Q: The target is a DUF2384 domain-containing protein from Mangrovicoccus, possibly just one domain of it.

Target sequence: MRYVSLKDIACRRSPSMTGPALPPAPEAAPLMRDARIEARMRDAREVEVALTLTASDLPAQAADALQGRLADRLEAALSREFGQLVAAYRARLEEQLAKGQDAALREALNRVRLQTGVLAGLPMADQAEACELLGLSLANPSATMRRKEQKGEILRFTLEGRARYPLFQFDAEAQRLHPAMSAILAERPAGWSDFRLLYWLTRPHRALGDATPAARLGRDPGAVLAAFRDAAEPADHG

Starting nanobody, numbered sequentially like the target: QVQLVESGGGLVQAEGSLRLSCLVSGDISGFYLMGWYRQAPGKQREFVARITSVGRISYADSVRGRFTISKDNSKKTLYLQMGSLQPEDTAVYYCRLLTSGEYWGQGTQVTVSS

Predicted structure:
Amino acid sequence: MRYVSLKDIACRRSPSMTGPALPPAPEAAPLMRDARIEARMRDAREVEVALTLTASDLPAQAADALQGRLADRLEAALSREFGQLVAAYRARLEEQLAKGQDAALREALNRVRLQTGVLAGLPMADQAEACELLGLSLANPSATMRRKEQKGEILRFTLEGRARYPLFQFDAEAQRLHPAMSAILAERPAGWSDFRLLYWLTRPHRALGDATPAARLGRDPGAVLAAFRDAAEPADHG
Amino acid sequence: QVQLVESGGGLVQAEGSLRLSCLVSGDISGFYLMGWYRQAPGKQREFVARITSVGRISYADSVRGRFTISKDNSKKTLYLQMGSLQPEDTAVYYCRLLTSGEYWGQGTQVTVSS
């Protein structure tokens, strides 16, 4: 039994051939004339979900804003349903751990506990704050930040169903990410998850005088990059 | 080191007004965000208003049109002018500074009676 990836179910779906996702019609008499949701099995572990919404007489700028807001509402609803499934799995995993019947389940639970502990102590920006820190438009913060996330240009986590961005990656004075952070994101090996990268960034590193890479992103970017490239080197070539 | 001290909270009747202040002690340079958050008993802390070092302002929908955020750079003070107060605005109000680090004040109580 395996975890279902949050990426596989979240509203932040794979690049859509149908454009922006839209939520179900609201309870009030909406401008929408039609709404469809389609689900297709991609393989044994993935379901592709597409929402098509037809609205009439909507100006283009209003349509863009509406699509962003509706996509956020759909993401929140799907994240809530997925969160309930994850909670049920966690309870089952904890039951199996208590019985001592499955070492793999015990390790999975310990990994979740580690992740929760590391994330709980980090200063985080929300979507609007991230836009402010980057000098980006505030017209639709969720759409703006989603584009950067999809391109792998920022480190993002979901906490309590909401997007959060570790504060250490921002150079607030320059209104950008630290250049070393941007380089790390661009050079990250495919096998490094967001959490693995976070963990590496937040642990003391001997080459940095036992400072964390996160603490040195601004003041010693060359040393941080060198340490990252060394850590990311495949052992077989190393 | 940076510290934030809120003041100006108190008890006020519905439809009344209050002005909150947040004094920043210590040095800050470059770009920053300052803002107000609030937390009612048993609820999560929520965003109220924010202003950047260059003057860009944002409000939560629930306070837009009733609250005004401003800053006085010479006094290193952030303000929240709260008008048309309702019982739902009752909360502890916190000042937040976001730059390369995150700083919070200890909070000031605002109570709106009806």
């Amino acid at each position: 039994m395996r975890y279902v990836s949050l990426k596989d179910i979240a509203c932040r779906r794979s690049p859509s051939m149908t454009g922006p996702a839209l939520p179900p019609a609201p309870e009030a008499a909406p401008l929408m004339r039609d709404a469809r949701i389609e689900a297709r099995m991609r393989d044994a572990r993935e379901v592709e979900v597409a929402l098509t919404l037809t609205a009439s007489d909507l100006p283009a700028q209003a349509a863009d804003a509406l699509q962003g807001r509706l996509a956020d509402r759909l993401e929140a609803a799907l994240s809530r349903e997925f969160g309930q499934l994850v909670a049920a799995y966690r309870a089952r995993l904890e039951e199996q751990l208590a019985k001592g019947q499955d070492a793999a389940l015990r390790e999975a639970l310990n990994r979740v506990r580690l992740q929760t502990g590391v994330l709980a102590g980090l200063p985080m920006a929300d979507q609007a704050e991230a836009c402010e820190l980057l000098g980006l438009s505030l017209a639709n913060p969720s759409a703006t930040m989603r584009r950067k996330e999809q391109k792998g240009e920022i480190l993002r986590f979901t906490l309590e169903g909401r997007a959060r961005y570790p504060l250490f990656q921002f150079d607030a004075e320059a209104q950008r990410l630290h250049p070393a952070m941007s380089a790390i994101l661009a050079e990250r090996p495919a096998g490094w998850s967001d959490f693995r990268l976070l963990y590496w960034l937040t642990r003391p590193h001997r080459a940095l005088g036992d400072a964390t890479p996160a603490a040195r992103l601004g003041r010693d970017p060359g040393a941080v990059l060198a340490a990252f490239r060394d850590a990311a080197e495949p052992a077989d070539h190393g | 080191q940076v510290q934030l001290v809120e003041s100006g909270g108190g008890l006020v009747q519905a439809e009344g007004s209050l002005r909150l202040s947040c004094l920043v002690s210590g040095d800050i340079s470059g770009f920053y965000l300052m803002g107000w958050y609030r937390q009612a008993p048993g609820k999560q802390r929520e965003f109220v208003a924010r202003i950047t070092s260059v003057g860009r302002i944002s409000y939560a929908d629930s306070v837009r049109g009733r609250f005004t955020i401003s800053k006085d750079n010479s006094k290193k003070t952030l303000y929240l002018q709260m008008g048309s107060l309702q019982p739902e605005d009752t909360a502890v109000y916190y000042c937040r500074l976001l730059t390369s680090g995150e700083y919070w004040g200890q909070g000031t109580q605002v109570t709106v009676s009806s």

A: All structures here, and all gains, losses and ties, are computed estimates rather than measurements.

Q: What does L33W do in the nanobody's CDR1?

A: It is predicted to be strongly deleterious. The original leucine rests against target E132 and L133, both in a helix, whereas the tryptophan variant has no reliable binding pose. The large indole ring probably cannot fit where leucine does. The starting design remains the reference.

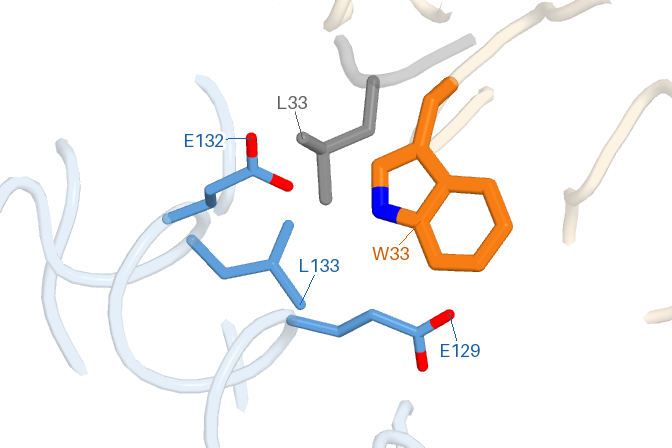
L33W is shown beside target E129, E132 and L133, with the old side chain in gray, the new one in orange and target residues in blue. Here and below, any dashes link polar atoms that lie close in one sampled model; only those that persist from model to model count as bonds in the text.

Q: What about S53G with R56H, both in CDR2?

A: Predicted affinity increases. Binder S53 has no consistent contact, and its glycine replacement only grazes target A172. At binder position 56, a salt bridge to target E132 gives way to light histidine contact with E132 and Q175.

The nanobody also repositions. Its F31 leaves target E132 and Q175, and its L33 leaves E132, while its Y32 settles against target L133, L167 and F170. That new hydrophobic packing may explain the gain, though this pair alone cannot show which mutation brings it about. The candidate becomes the reference.

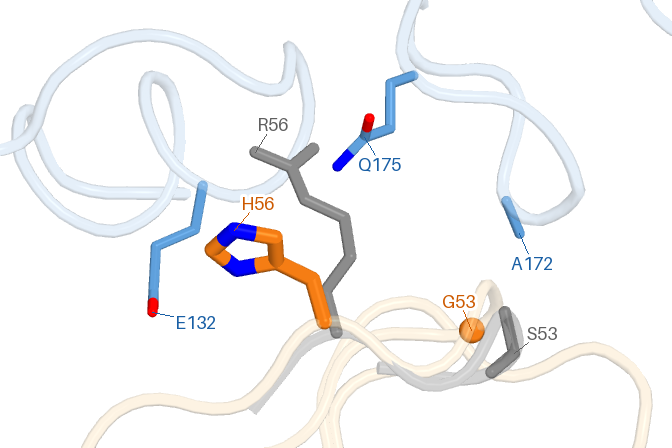
R56H and S53G are shown near target E132, A172 and Q175, with the old binder laid onto the new pose.

Q: How does Y32N in CDR1 fare alongside R50Y in CDR2?

A: The calculation strongly disfavors the pair and finds no dependable pose. In the reference, binder Y32 lies against target L133, L167, F170 and A172 and hydrogen-bonds to the L167 backbone. Binder R50 forms a salt bridge with target E132. Asparagine gives up the ring and tyrosine gives up the charge, so either could be responsible. Neither is kept.

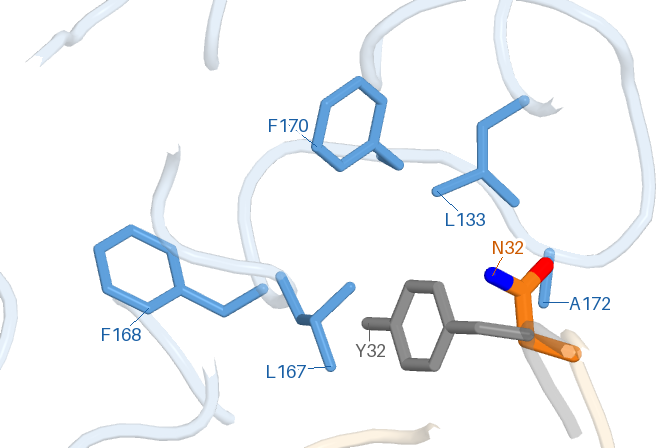
Y32N is shown near target L133, L167, F170 and A172, with the variant laid onto the earlier pose.

Q: And Y32L, paired with S58W in CDR2?

A: Predicted affinity is far lower, and the placement of the nanobody becomes uncertain. Leucine is hydrophobic, but lacks the tyrosine's flat face and the hydroxyl that can bond to a backbone. Tryptophan replaces the small binder serine that hydrogen-bonds to target E132, and may crowd that spot. The reference stands.

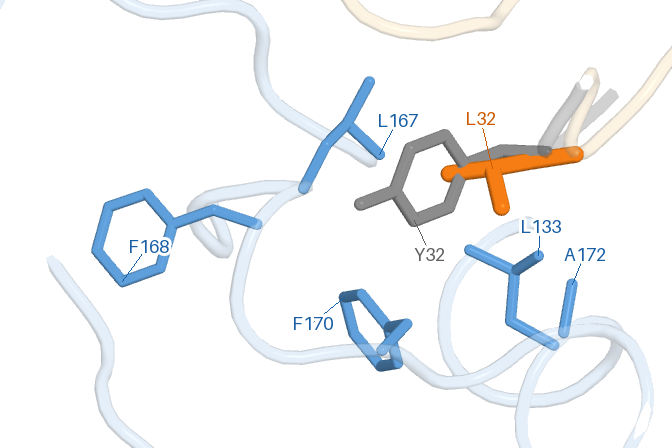
Y32L is shown with target L133, L167, F168, F170 and A172.

Q: What happens with F31L in CDR1 and R50K?

A: Together they are predicted to be very damaging, leaving no credible pose. Binder F31 only brushes target A172, while R50 both lies against and pairs with target E132. Lysine keeps the charge but may miss the reach and geometry of arginine's guanidinium group. F31 could also help shape its own loop, so the cause stays open, and both mutations are dropped.

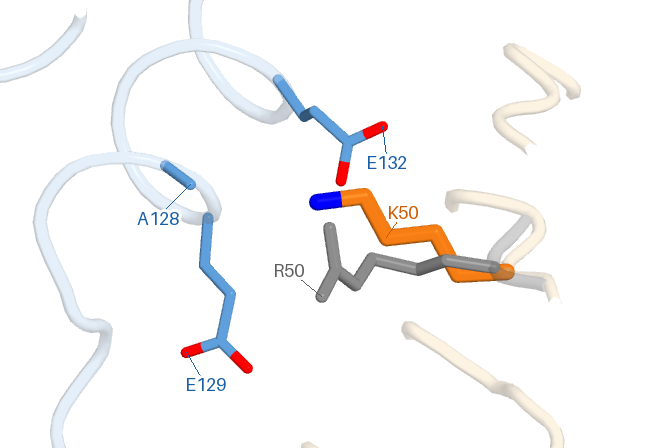
R50K is shown near target A128, E129 and E132, with the variant laid onto the earlier pose.

Q: How about L33Y with V54R in CDR2?

A: Predicted affinity falls sharply, and no convincing complex emerges. Binder L33 now sits against target E129 and L133, and V54 nestles against the target loop at E173, A174 and Q175. Tyrosine may be too bulky at position 33, as tryptophan seems to be. Arginine could also disrupt the valine's close fit, despite the nearby glutamate. The reference is unchanged.

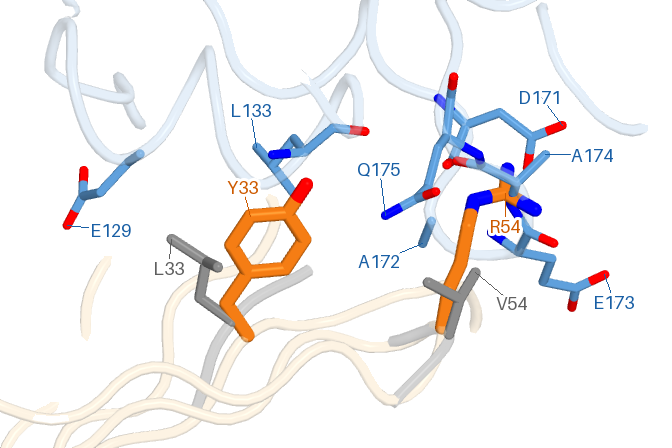
V54R and L33Y are shown with target E129, L133, E173, A174 and Q175, with the variant laid onto the earlier pose.

Q: In CDR3, what do L98Q and S100W do?

A: They are strongly disfavored by the calculation, which cannot place this candidate reliably. Binder L98 makes hydrophobic contact with target L167, and S100 just reaches target P123. A neutral amide may be a poor substitute for that leucine, or tryptophan may be too large for the serine's place. Neither is carried forward.

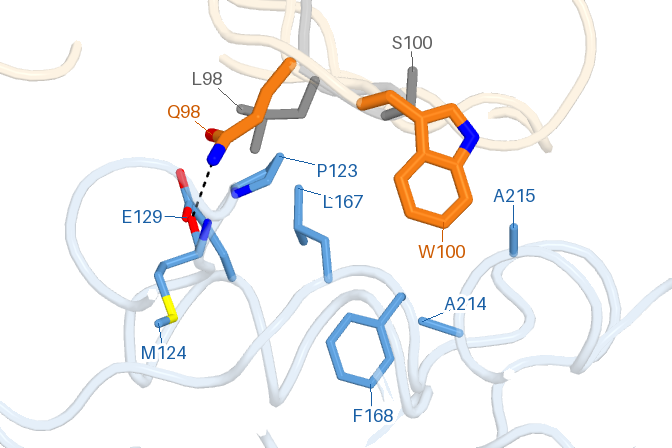
S100W and L98Q are shown near target P123, M124, E129 and L167.

Q: What if H56R alone restores the original arginine?

A: It is predicted to be neutral. The histidine skims target E132 and Q175, while arginine lies against target G135 and hydrogen-bonds to the backbone of G135 and L136. The added bonds bring no clear gain, so the reference keeps histidine. Since this candidate differs from the start only by S53G, the glycine probably accounts for the earlier improvement.

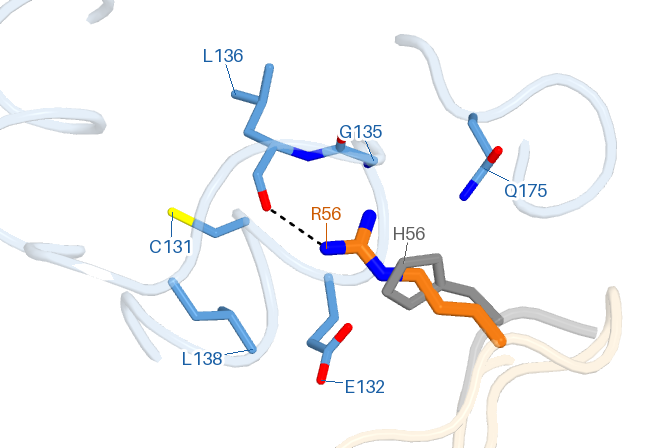
H56R is shown with target E132, G135, L136 and Q175.

Q: What is the effect of T99S in CDR3?

A: It is predicted to be beneficial. Binder T99 lightly touches target P123 and L167. Serine retains only the faint L167 contact, and the pose shifts. These contacts do not explain the gain, although losing a methyl group might let the loop settle differently. This candidate is the new reference.

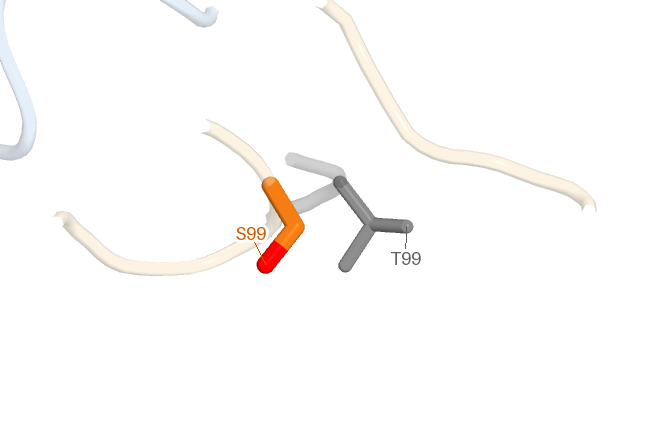
T99S is shown with no target residue close enough to be drawn.

Q: How does the conservative pair Y32F and S100T fare?

A: Predicted affinity decreases. Phenylalanine still covers target L133, L167, F170 and A172, but without the hydroxyl, the hydrogen bond to the L167 backbone disappears. Threonine grazes target P123 much as serine does. The missing bond is the likeliest cause, though the pose moves and S100T cannot be excluded. The reference keeps Y32 and S100.

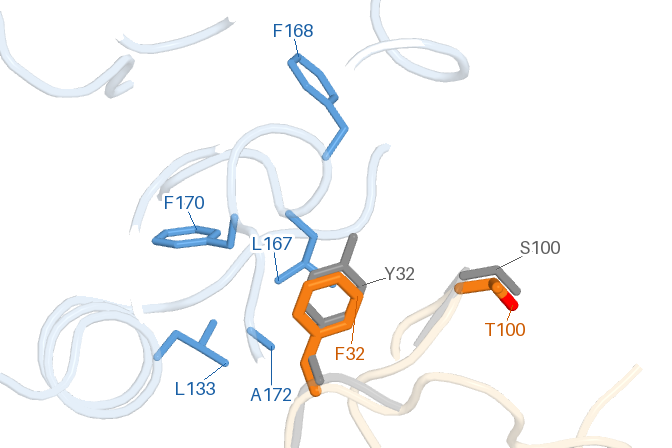
Y32F and S100T are shown in a view that includes target L133, L167, F170 and A172.

Q: And Y32Q together with G101D in CDR3?

A: The pair is predicted to be highly deleterious, with no trustworthy pose. Glutamine can form hydrogen bonds but cannot reproduce the ring's packing against target L133, L167 and F170. Binder G101 has only marginal contact with target P123, yet aspartate there could restrict the loop and adds negative charge near an acidic surface. Both are discarded.

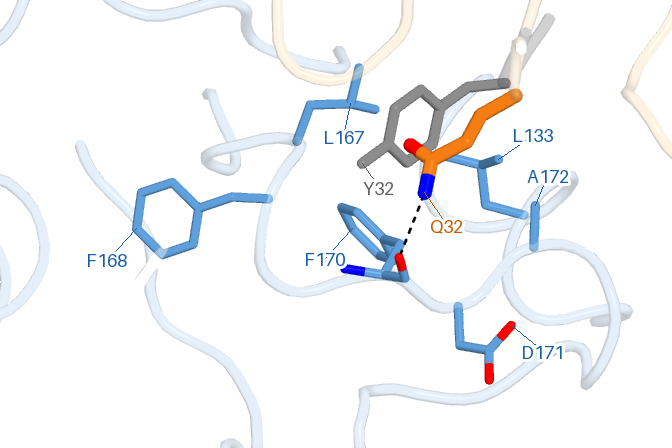
Y32Q is shown with target L133, L167, F170 and A172.

Q: What comes of H56K with E102F in CDR3?

A: Predicted affinity is much lower, and the complex has no well-defined arrangement. In the current reference, binder H56 hydrogen-bonds to target E132. Binder E102 lies along target P123 and M124 and bonds to the M124 backbone. Lysine may not suit the histidine's site, or the rigid phenyl ring may fit poorly against that target loop. The reference stays.

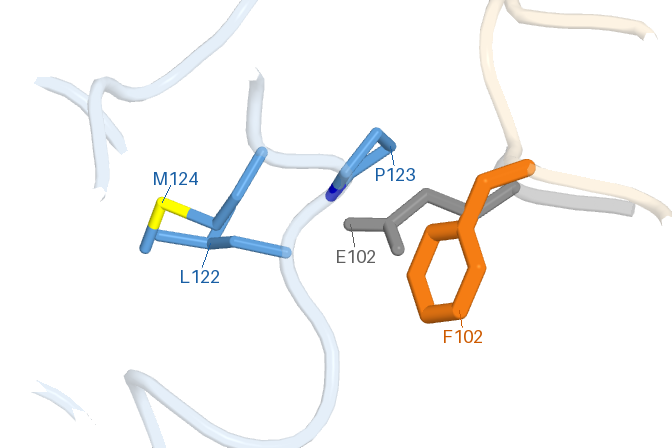
E102F is shown beside target L122, P123 and M124.

Q: What about E102I by itself?

A: It is predicted to be tolerated. Isoleucine keeps the packing against target P123 and M124 but loses the backbone hydrogen bond. The pose adjusts, bringing binder V54 against target A174. Neither the charge nor the bond at position 102 therefore looks essential. With no clear gain, the reference retains glutamate.

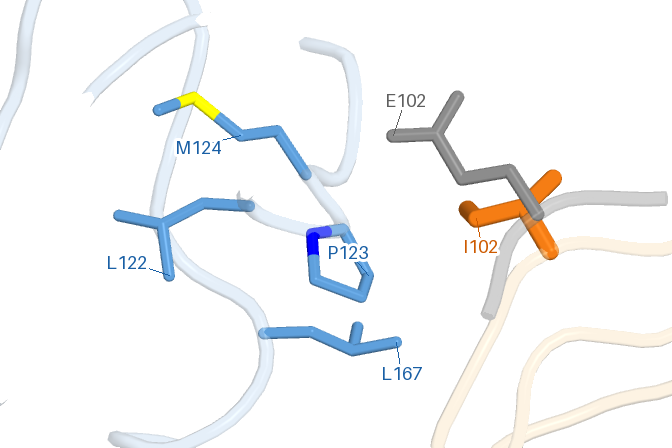
E102I is shown with target L122, P123, M124 and L167.

Q: What do H56R and L98K do together?

A: Predicted affinity increases greatly. Binder L98 rests against target E129 and L167. Lysine preserves that packing, presumably through its hydrocarbon stem, and adds a salt bridge to E129 and a hydrogen bond to the target M124 backbone. Binder R56 trades the histidine's hydrogen bond to target E132 for bonds to the backbone of C131 and L136, and lies against E132 and L138.

As the pose shifts, binder R50 gains a salt bridge to target E129 but loses its packing against E132, and binder V54 meets target A174. Hydrogen bonds from binder Y37 to target E129 and from binder E102 to target M124 are lost.

H56R alone is neutral in an earlier background, which points toward L98K, and the lysine's charge offers something the glutamine tried there lacks. Still, L98K is never tested alone, so the mutations may cooperate. Both are kept.

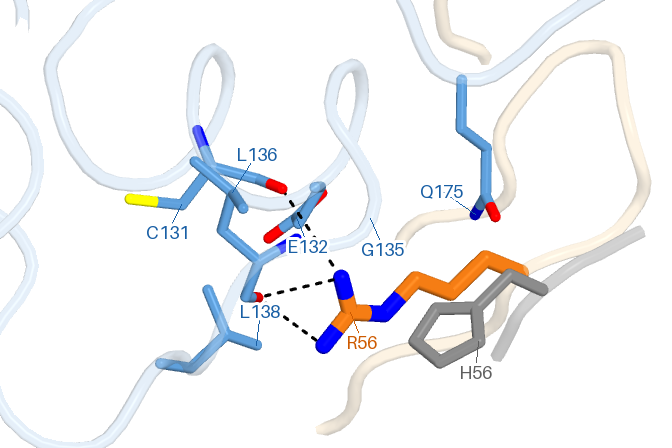
H56R is shown with target C131, E132, L136 and L138.

Q: Which design is best overall?

A: This last candidate, whose predicted affinity is far higher than the starting design's and whose interface is confidently modelled. It carries S53G, L98K and T99S, with position 56 back to arginine.

Final sequence: QVQLVESGGGLVQAEGSLRLSCLVSGDISGFYLMGWYRQAPGKQREFVARITGVGRISYADSVRGRFTISKDNSKKTLYLQMGSLQPEDTAVYYCRLKSSGEYWGQGTQVTVSS

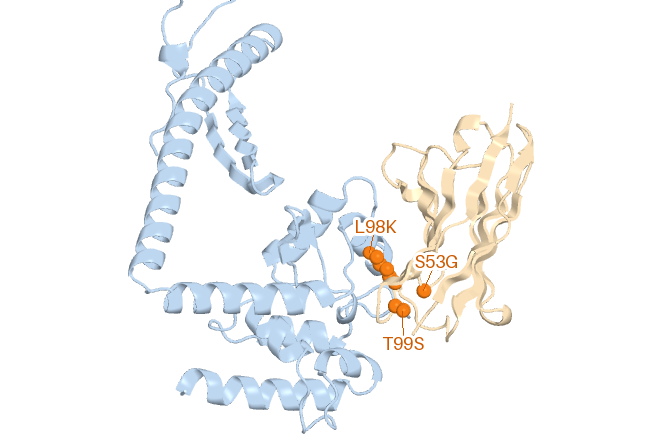
The whole final complex is shown with the target in pale blue, the binder in pale orange and the side chains that differ from the start as orange spheres.

Q: What does this target want from a binder?

A: The predictions favor positive charge around the target's helical glutamates. Binder R50, R96 and K98 pair with E129, and R50 also pairs with E132, which binder T52 rests against and S58 hydrogen-bonds to. Beside this acidic patch, target L133, L167, F170 and A172 suit a tyrosine at binder position 32, offering a ring for packing and a hydroxyl for the backbone.

Compact hydrophobic residues fit at binder positions 33 and 54, and small ones are favored at 53 and 99. Position 56 accepts arginine or histidine, and 102 accepts glutamate or isoleucine.

The calculations argue against bulky aromatics at binder position 33 and against replacing Y32 or R50. Apart from L33W, those warnings come from paired mutations, so they are less certain for any single substitution.